Client: What is the starting design, and how does it sit on its target?

Consultant: It is a nanobody against a MarR family winged helix-turn-helix transcriptional regulator from an unclassified Bartonella. Every structure and effect here comes from comparing computed models of the interface, not from measurement.

Client: These are the sequences, numbered consecutively without an antibody scheme.

Target: MPDRQGLLKKLQTTSRFLRTALAQELQKEGLYPGQDNVLLALSLKGELTLGQLAHELDVRPPTITKTILRLANQGFVEKNTSTEDQRQSFVSLTSKGLNIVNRLQTHLNAIEKTALNDVSNDEITILTELLQRIERNLA

Binder: QVQLQESGGGLVQAGGSLRLSCAASGNISGIRVYGWYRQAPGKEREFVAGIDSRGTNYADSVKGRFTISRDNAKNTVYLQMNSLKPEDTAVYYCAAYRPGRPGAYWGQGTQVTVSS

Predicted starting complex, target first:
Amino acid sequence: MPDRQGLLKKLQTTSRFLRTALAQELQKEGLYPGQDNVLLALSLKGELTLGQLAHELDVRPPTITKTILRLANQGFVEKNTSTEDQRQSFVSLTSKGLNIVNRLQTHLNAIEKTALNDVSNDEITILTELLQRIERNLA
Amino acid sequence: QVQLQESGGGLVQAGGSLRLSCAASGNISGIRVYGWYRQAPGKEREFVAGIDSRGTNYADSVKGRFTISRDNAKNTVYLQMNSLKPEDTAVYYCAAYRPGRPGAYWGQGTQVTVSS
């Protein structure tokens, strides 16, 4: 039975459903949660250092290091040391990484279409504004 | 700065073939990954094929019909497109992925039109 106390509880439940749907699609591609965020960041931003990735994704350095090692072993990214500064390492997408990002975006679009079935453009606009306001109130 | 110039687009009958070229010039020595993307009217730009030192990769929709290749001596990347379908109609863009910087270098695009 839905409980009227709980818009915020509904948001938590909705977020969990979205994460579960995404995890199922990632599993079809042999990806783990978190790997998608790295791949999408590299696609959007280009080459990034480990520090830039950690900052961009708001994760701790050991977490990003482990994620990059797994992605590199899978062939989706490569790690290259700067020729100008041997202490800097850059992470970039391989051609296999470009392909998997394309497949991820297809999955994300499909999830969005399913989740927003029978939701009008006006309702999406209002919901987005309300979510942004809630985020600002909690900051 | 890197300049990418696509060529080889045009009108072709379904089942036909085209070969696209992407000539790269400028400061290209650090570029490791090249790709082809396409954008049909009313659709988002989508990945078609990529090439790097480890090999090639293709979107599922073109695998087996398209072949990406690279001639390092000419600094040129090719896309051989066989068994063309009307669904392949799009502007095709060459991309080069920037070392140490966000984003990619893009060409101006070349139109490919496949008639039934």
């Amino acid at each position: 039975m839905p409980d009227r106390q709980g818009l915020l509880k509904k948001l938590q439940t909705t977020s969990r459903f979205l994460r579960t749907a995404l995890a199922q699609e990632l599993q079809k591609e042999g990806l783990y949660p978190g790997q998608d965020n790295v791949l999408l960041a590299l696609s959007l931003k280009g080459e990034l250092t480990l520090g830039q990735l950690a900052h961009e994704l708001d994760v701790r350095p050991p977490t990003i290091t482990k994620t990059i090692l797994r992605l590199a072993n899978q062939g989706f990214v490569e790690k290259n040391t700067s020729t100008e500064d041997q202490r800097q390492s850059f992470v970039s997408l391989t051609s296999k990484g470009l392909n998997i990002v394309n497949r991820l975006q297809t999955h994300l679009n499909a999830i969005e279409k399913t989740a927003l079935n029978d939701v009008s453009n006006d309702e999406i606009t209002i919901l987005t504004e309300l979510l942004q306001r809630i985020e600002r109130n909690l900051a | 700065q890197v300049q990418l110039q696509e060529s080889g687009g045009g009108l072709v009958q379904a089942g036909g073939s085209l070969r696209l070229s992407c000539a790269a010039s400028g400061n290209i020595s650090g570029i490791r990954v090249y790709g082809w993307y396409r954008q049909a009217p009313g659709k988002e730009r989508e990945f078609v094929a990529g090439i790097d030192s480890r090999g090639t990769n293709y979107a599922d929709s073109v695998k087996g019909r398209f072949t990406i290749s690279r001639d390092n001596a000419k600094n040129t990347v090719y896309l051989q497109m066989n068994s063309l379908k009307p669904e392949d109609t799009a502007v095709y863009y060459c991309a080069a992925y920037r070392p140490g910087r966000p984003g990619a270098y893009w060409g101006q695009g070349t139109q490919v039109t496949v008639s039934s």

Consultant: The binder's CDR2 meets a target helix, with Asp52 and Asn57 hydrogen bonding to Ser95 and the Tyr58 backbone to Asn99. Binder Val33, Phe47 and Tyr97 gather around target Leu98. CDR3 reaches the target's Lys45 and Glu47, while binder Arg54 and Asp60 form salt bridges with target Glu78 and Arg103.

Client: The first step changes Arg101 to His and Pro102 to Arg in CDR3. Arg101 grazes target Lys45, Gly46 and Glu47, and Pro102 rests on Lys45. What happens?

Consultant: The calculation favors the pair, which becomes the incumbent, the best design so far. His101 only brushes Glu47, and Arg102 puts a like charge near Lys45, which hardly explains a gain. A new salt bridge from binder Arg32 to target Glu78 may contribute, but neither substitution can be credited alone.

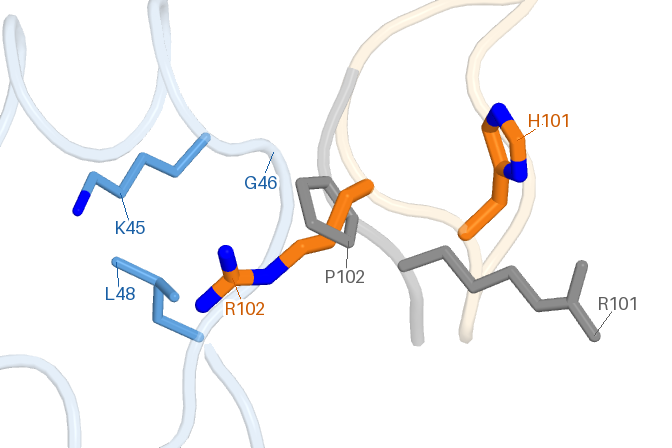
Arg101 to His and Pro102 to Arg near target Lys45, Gly46 and Leu48, with old side chains gray, new ones orange and target residues blue. Each close-up shows one of several predicted models, with close polar atoms joined by dashes; the text counts only contacts that most of the models share.

Client: In CDR1, Arg32 pairs with target Glu47 and Glu78 and lies against Asn80. What about Arg32 to Phe?

Consultant: That is disfavored, so Arg stays. The ring settles on target Gly46 and Ser92, but both salt bridges go, as does binder Gly100's backbone bond to Glu47. Packing alone probably cannot repay the lost polar contacts.

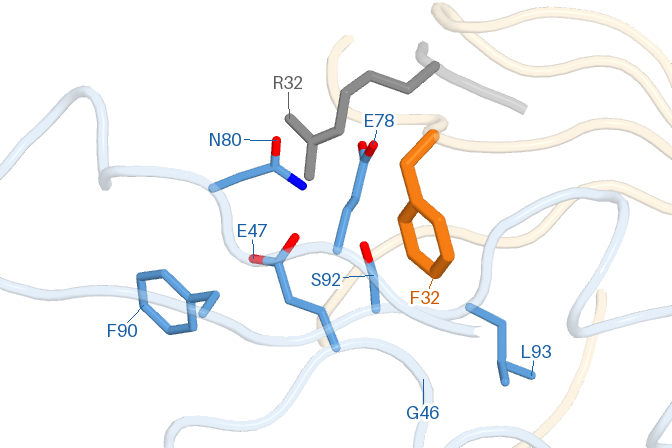
Arg32 to Phe, with target Gly46, Glu47, Glu78, Asn80 and Ser92.

Client: Asp52 hydrogen bonds to both the side chain and backbone of target Ser95. How does Asp52 to Phe fare?

Consultant: It is strongly disfavored and dropped. The model finds no reliable binding arrangement. Phe cannot accept those hydrogen bonds and is probably too bulky here.

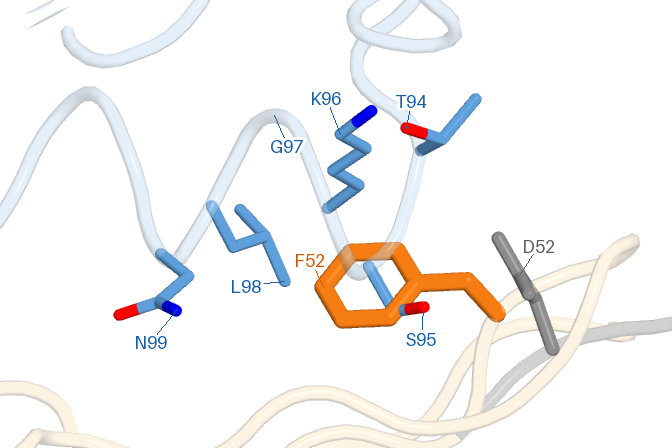
Asp52 to Phe, overlaid on the earlier pose beside target Thr94 through Asn99.

Client: And Val33 to Leu, where Val touches target Ser95?

Consultant: The calculation is essentially indifferent, and Val stays. Leu also reaches target Thr94 and Leu98, while binder Asn57 shifts its hydrogen bond from Ser95 to Asn99. There seems to be room for a larger aliphatic side chain, but little reward.

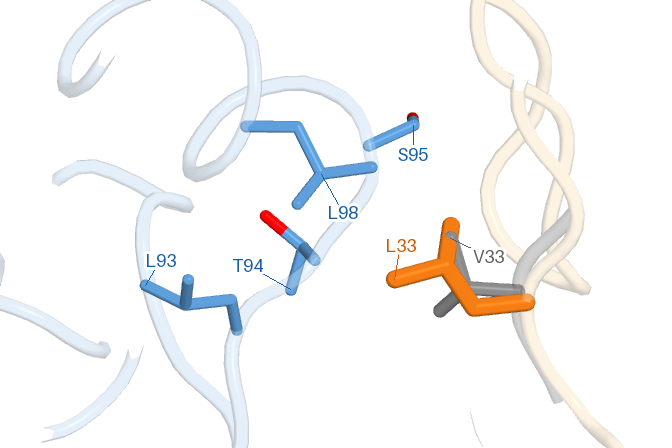
Val33 to Leu beside target Leu93, Thr94, Ser95 and Leu98.

Client: Asn57 bonds to target Ser95 and lies against it and Lys96. What does Asn57 to Gly do?

Consultant: The calculation disfavors it heavily, leaving the incumbent in place. No dependable pose emerges. Gly removes all side-chain contact with the helix and may also loosen CDR2.

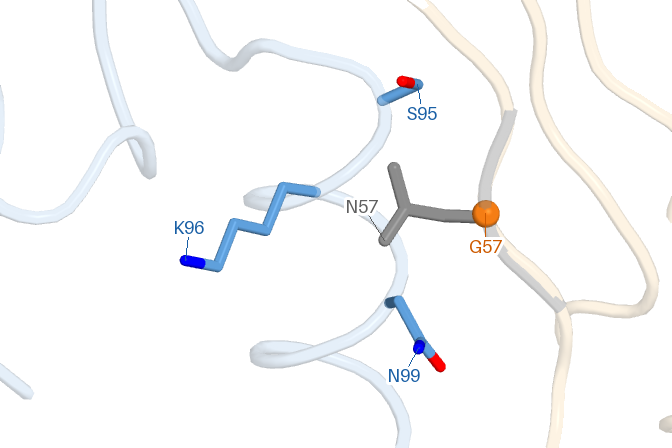
Asn57 to Gly, overlaid on the earlier pose near target Ser95, Lys96 and Asn99.

Client: Back in CDR3, Pro99 just skims target Glu47. What about Pro99 to Arg?

Consultant: This one is favored and joins the incumbent. Arg99 lies against target Asn80 and hydrogen bonds to it. A long polar side chain apparently reaches a partner that Pro cannot, and its charge should suit the nearby glutamates.

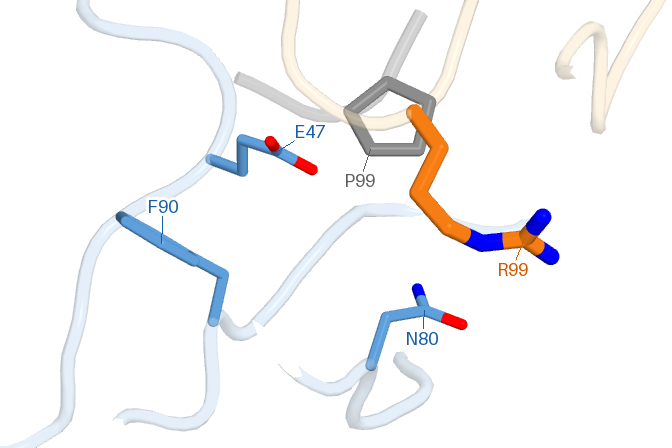
Pro99 to Arg near target Glu47, Asn80 and Phe90.

Client: Tyr58 bonds to target Asn99 through its backbone. Does Tyr58 to Phe matter?

Consultant: It is neither favored nor disfavored, so Tyr remains. Phe makes the same backbone bond, suggesting that the hydroxyl contributes little.

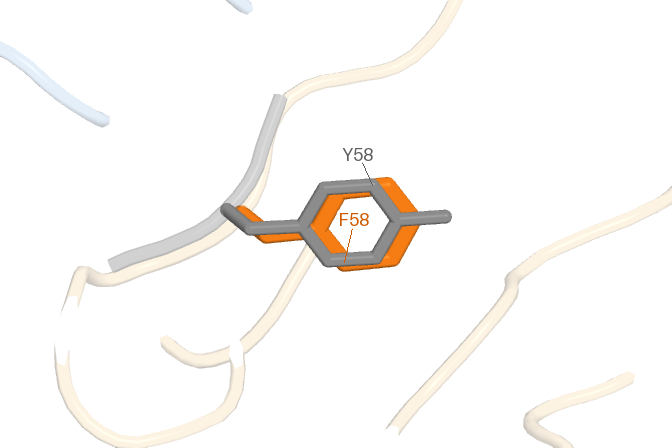
Tyr58 to Phe, with no target residue close enough to be drawn.

Client: Next come Asn57 to Arg and Ala59 to Gly together. Asn57 bonds to target Ser95 and now also lies along Lys96 and Asn99, while Ala59 grazes Asn99 and Asn102.

Consultant: The pair is strongly disfavored and discarded, and its placement on the target is uncertain. Arg may crowd the helix near the positive Lys96, and Gly may add flexibility, but this step cannot separate them.

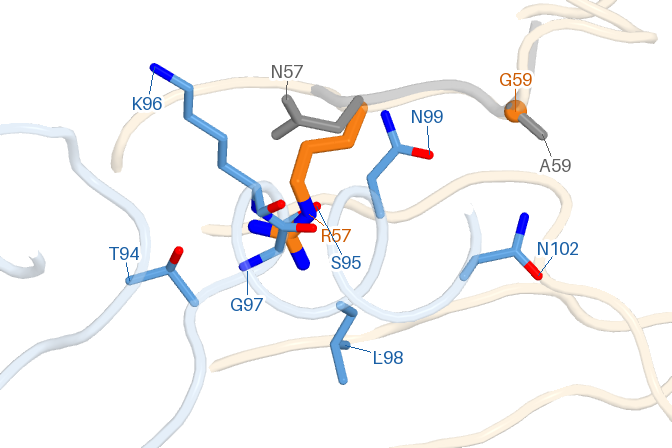
Asn57 to Arg and Ala59 to Gly, overlaid on the earlier pose near target Ser95, Lys96, Asn99 and Asn102.

Client: From those same contacts, what about Asn57 to Leu with Ala59 to Asp?

Consultant: The calculation strongly disfavors this too, and the incumbent stands. Again there is no trustworthy pose. Branched, nonpolar Leu may fit the polar helix face badly, or Asp may bring an unpaired charge. Either could be responsible.

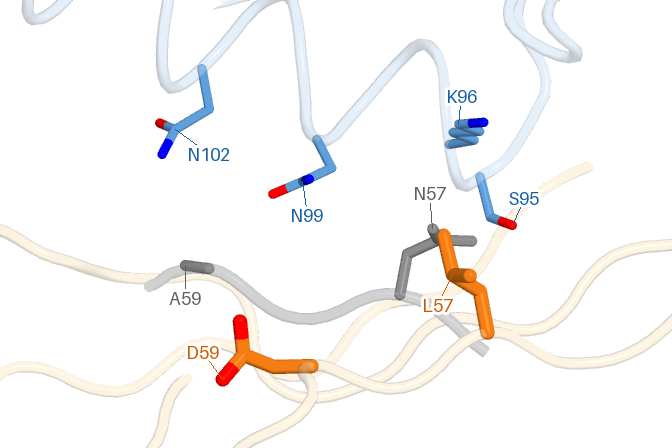
Asn57 to Leu and Ala59 to Asp near target Ser95, Lys96, Asn99 and Asn102.

Client: And Asn57 to Ala alone, at that same spot on Ser95, Lys96 and Asn99?

Consultant: It comes out about level, so Asn is kept. Ala still touches target Ser95. Binder Gly50 loses a backbone bond to that serine, but Asp52 gains bonds to it, and Arg32 gains one to target Ser92. Asn57's hydrogen bond therefore looks dispensable, and a methyl group may provide the packing or loop stiffness that Gly lacks.

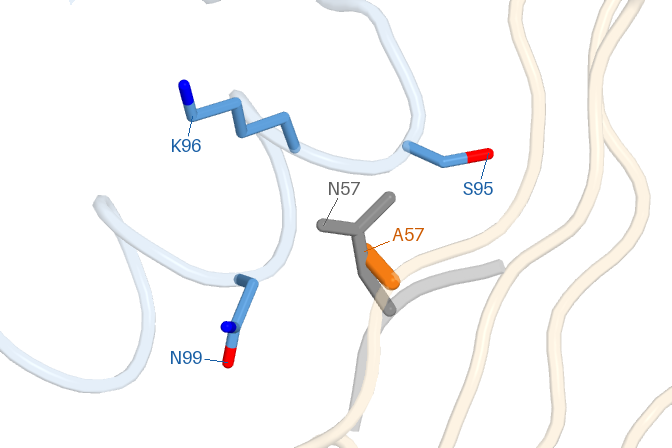
Asn57 to Ala beside target Ser95, Lys96 and Asn99.

Client: Arg32 now pairs with target Glu78 and bonds to the Leu93 backbone. How does Arg32 to Tyr fare?

Consultant: The calculation favors it, making a new incumbent. Tyr32 packs against target Glu47 and Ser92 and hydrogen bonds to the Glu47 backbone. Binder Val33, Asp52 and Arg54 gain packing on target Leu98, Thr94 and Glu78, respectively, though several contacts with Ser95 go. The contrast with Phe suggests that the hydroxyl matters, although Phe was tried before Arg99 was present.

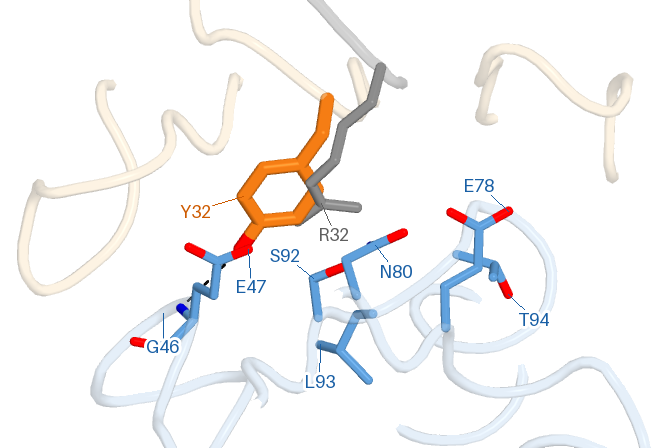
Arg32 to Tyr among target Glu47, Glu78, Ser92 and Leu93.

Client: Ser53 in CDR2 only brushes target Glu78. What about Ser53 to Ile?

Consultant: The calculation shows no real preference, and Ser stays. Ile finds no consistent partner, so this position probably lies at the interface's edge.

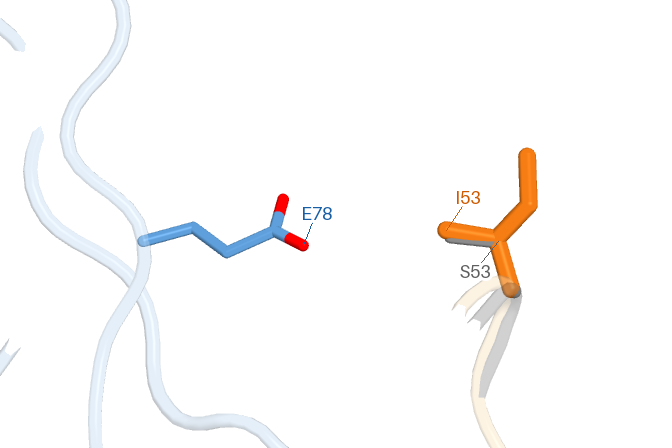
Ser53 to Ile near target Glu78.

Client: Arg54 now packs and forms a salt bridge with target Glu78, and Arg99 does likewise with Glu47. What happens with Arg54 to Ser plus Arg99 to Tyr?

Consultant: Together they are disfavored, so both arginines remain. Ser54 scarcely reaches Glu78, while Tyr99 still lies against Glu47 and binder Gly100 regains its backbone bond there. Losing both salt bridges is the likely cost, though their shares are unknown.

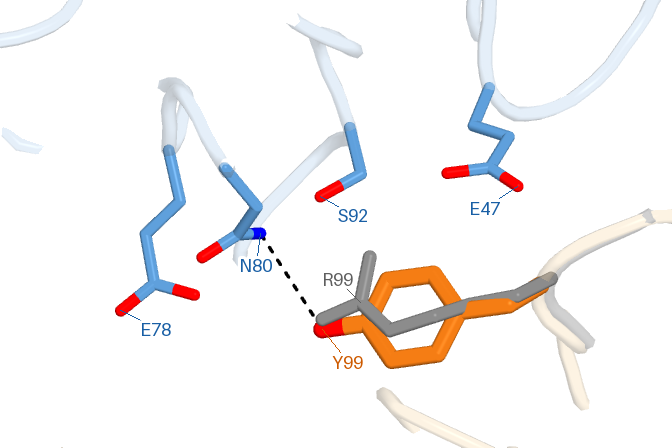
The Arg99 to Tyr substitution near target Glu47, Glu78, Asn80 and Ser92.

Client: Asn57 still lies along target Ser95, Lys96 and Asn99, now bonding to Asn99. What about Asn57 to Arg by itself?

Consultant: It is sharply disfavored and not kept, with no convincing pose. Arg is thus enough to do the damage without a change at Ala59, plausibly through its bulk or repulsion from Lys96.

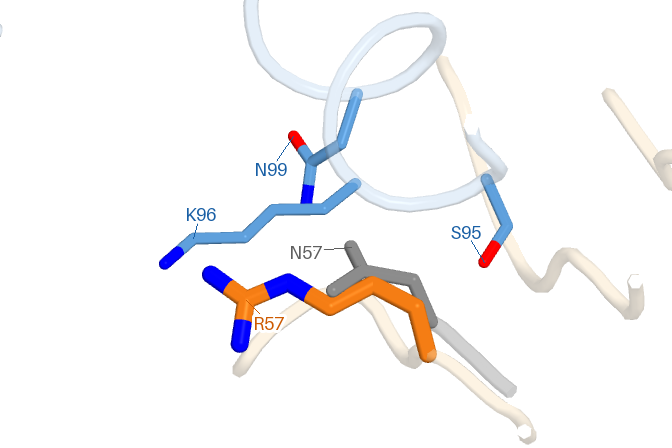
Asn57 to Arg beside target Ser95, Lys96 and Asn99.

Client: Its neighbor Thr56 makes only glancing contact with target Ser95. And Thr56 to Glu?

Consultant: The outcome hardly moves, so Thr stays. Glu has the same faint contact, and its charge presumably remains in solvent.

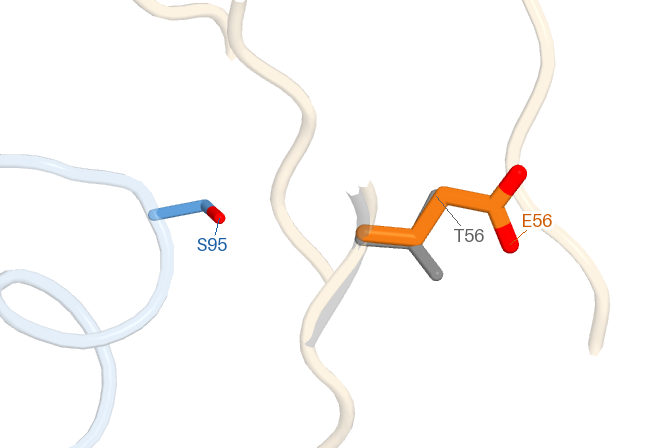
Thr56 to Glu near target Ser95.

Client: Arg102 in CDR3 grazes target Lys45. What does Arg102 to Gln do?

Consultant: The calculation treats them about equally, and Arg is retained. Gln rests against Lys45 and removes the like charge, yet gains nothing clear. A positive charge here seems neither needed nor very costly.

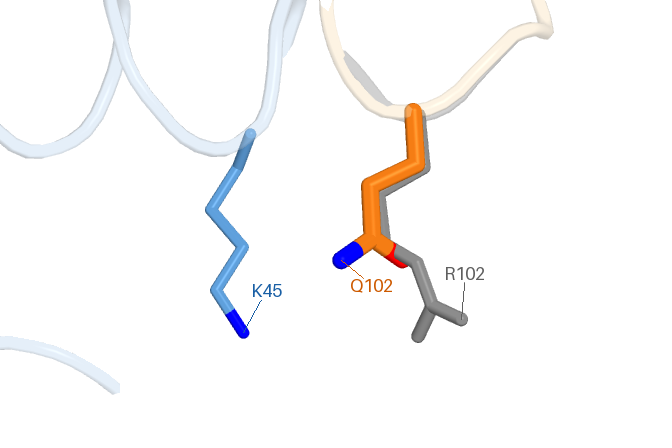
Arg102 to Gln beside target Lys45.

Client: Which design comes out best overall?

Consultant: The one carrying Arg32 to Tyr, Pro99 to Arg, Arg101 to His and Pro102 to Arg. The calculation favors it greatly over the start and models its interface with confidence, though real binding is unknown.

Final sequence: QVQLQESGGGLVQAGGSLRLSCAASGNISGIYVYGWYRQAPGKEREFVAGIDSRGTNYADSVKGRFTISRDNAKNTVYLQMNSLKPEDTAVYYCAAYRRGHRGAYWGQGTQVTVSS

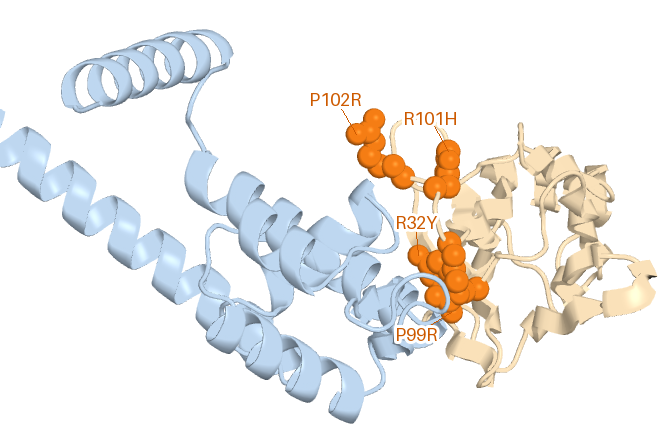
The whole final complex, with the target pale blue, the binder pale orange and side chains that differ from the start as orange spheres.

Client: So what does this target want from a binder?

Consultant: On the target helix from Ser95 to Asn102, the predictions favor a close CDR2 fit, with binder Asp52 bonding to Ser95, a compact Asn or Ala at 57, and the backbone of 58 bonding to Asn99. Binder Val33, Phe47 and Tyr97 supply hydrophobic contact around target Leu98, though of these only Val33 is varied.

At the target's acidic patch, they favor binder Tyr32, which both packs and hydrogen bonds at Glu47, with Arg99 and Arg54 pairing with Glu47 and Glu78. Binder positions 33, 53, 56, 58 and 102 tolerate the alternatives tried without clear gain. The predictions argue against Phe at 32 or 52, Gly or Arg at 57, Leu57 combined with Asp59, and giving up Arg54 and Arg99 together.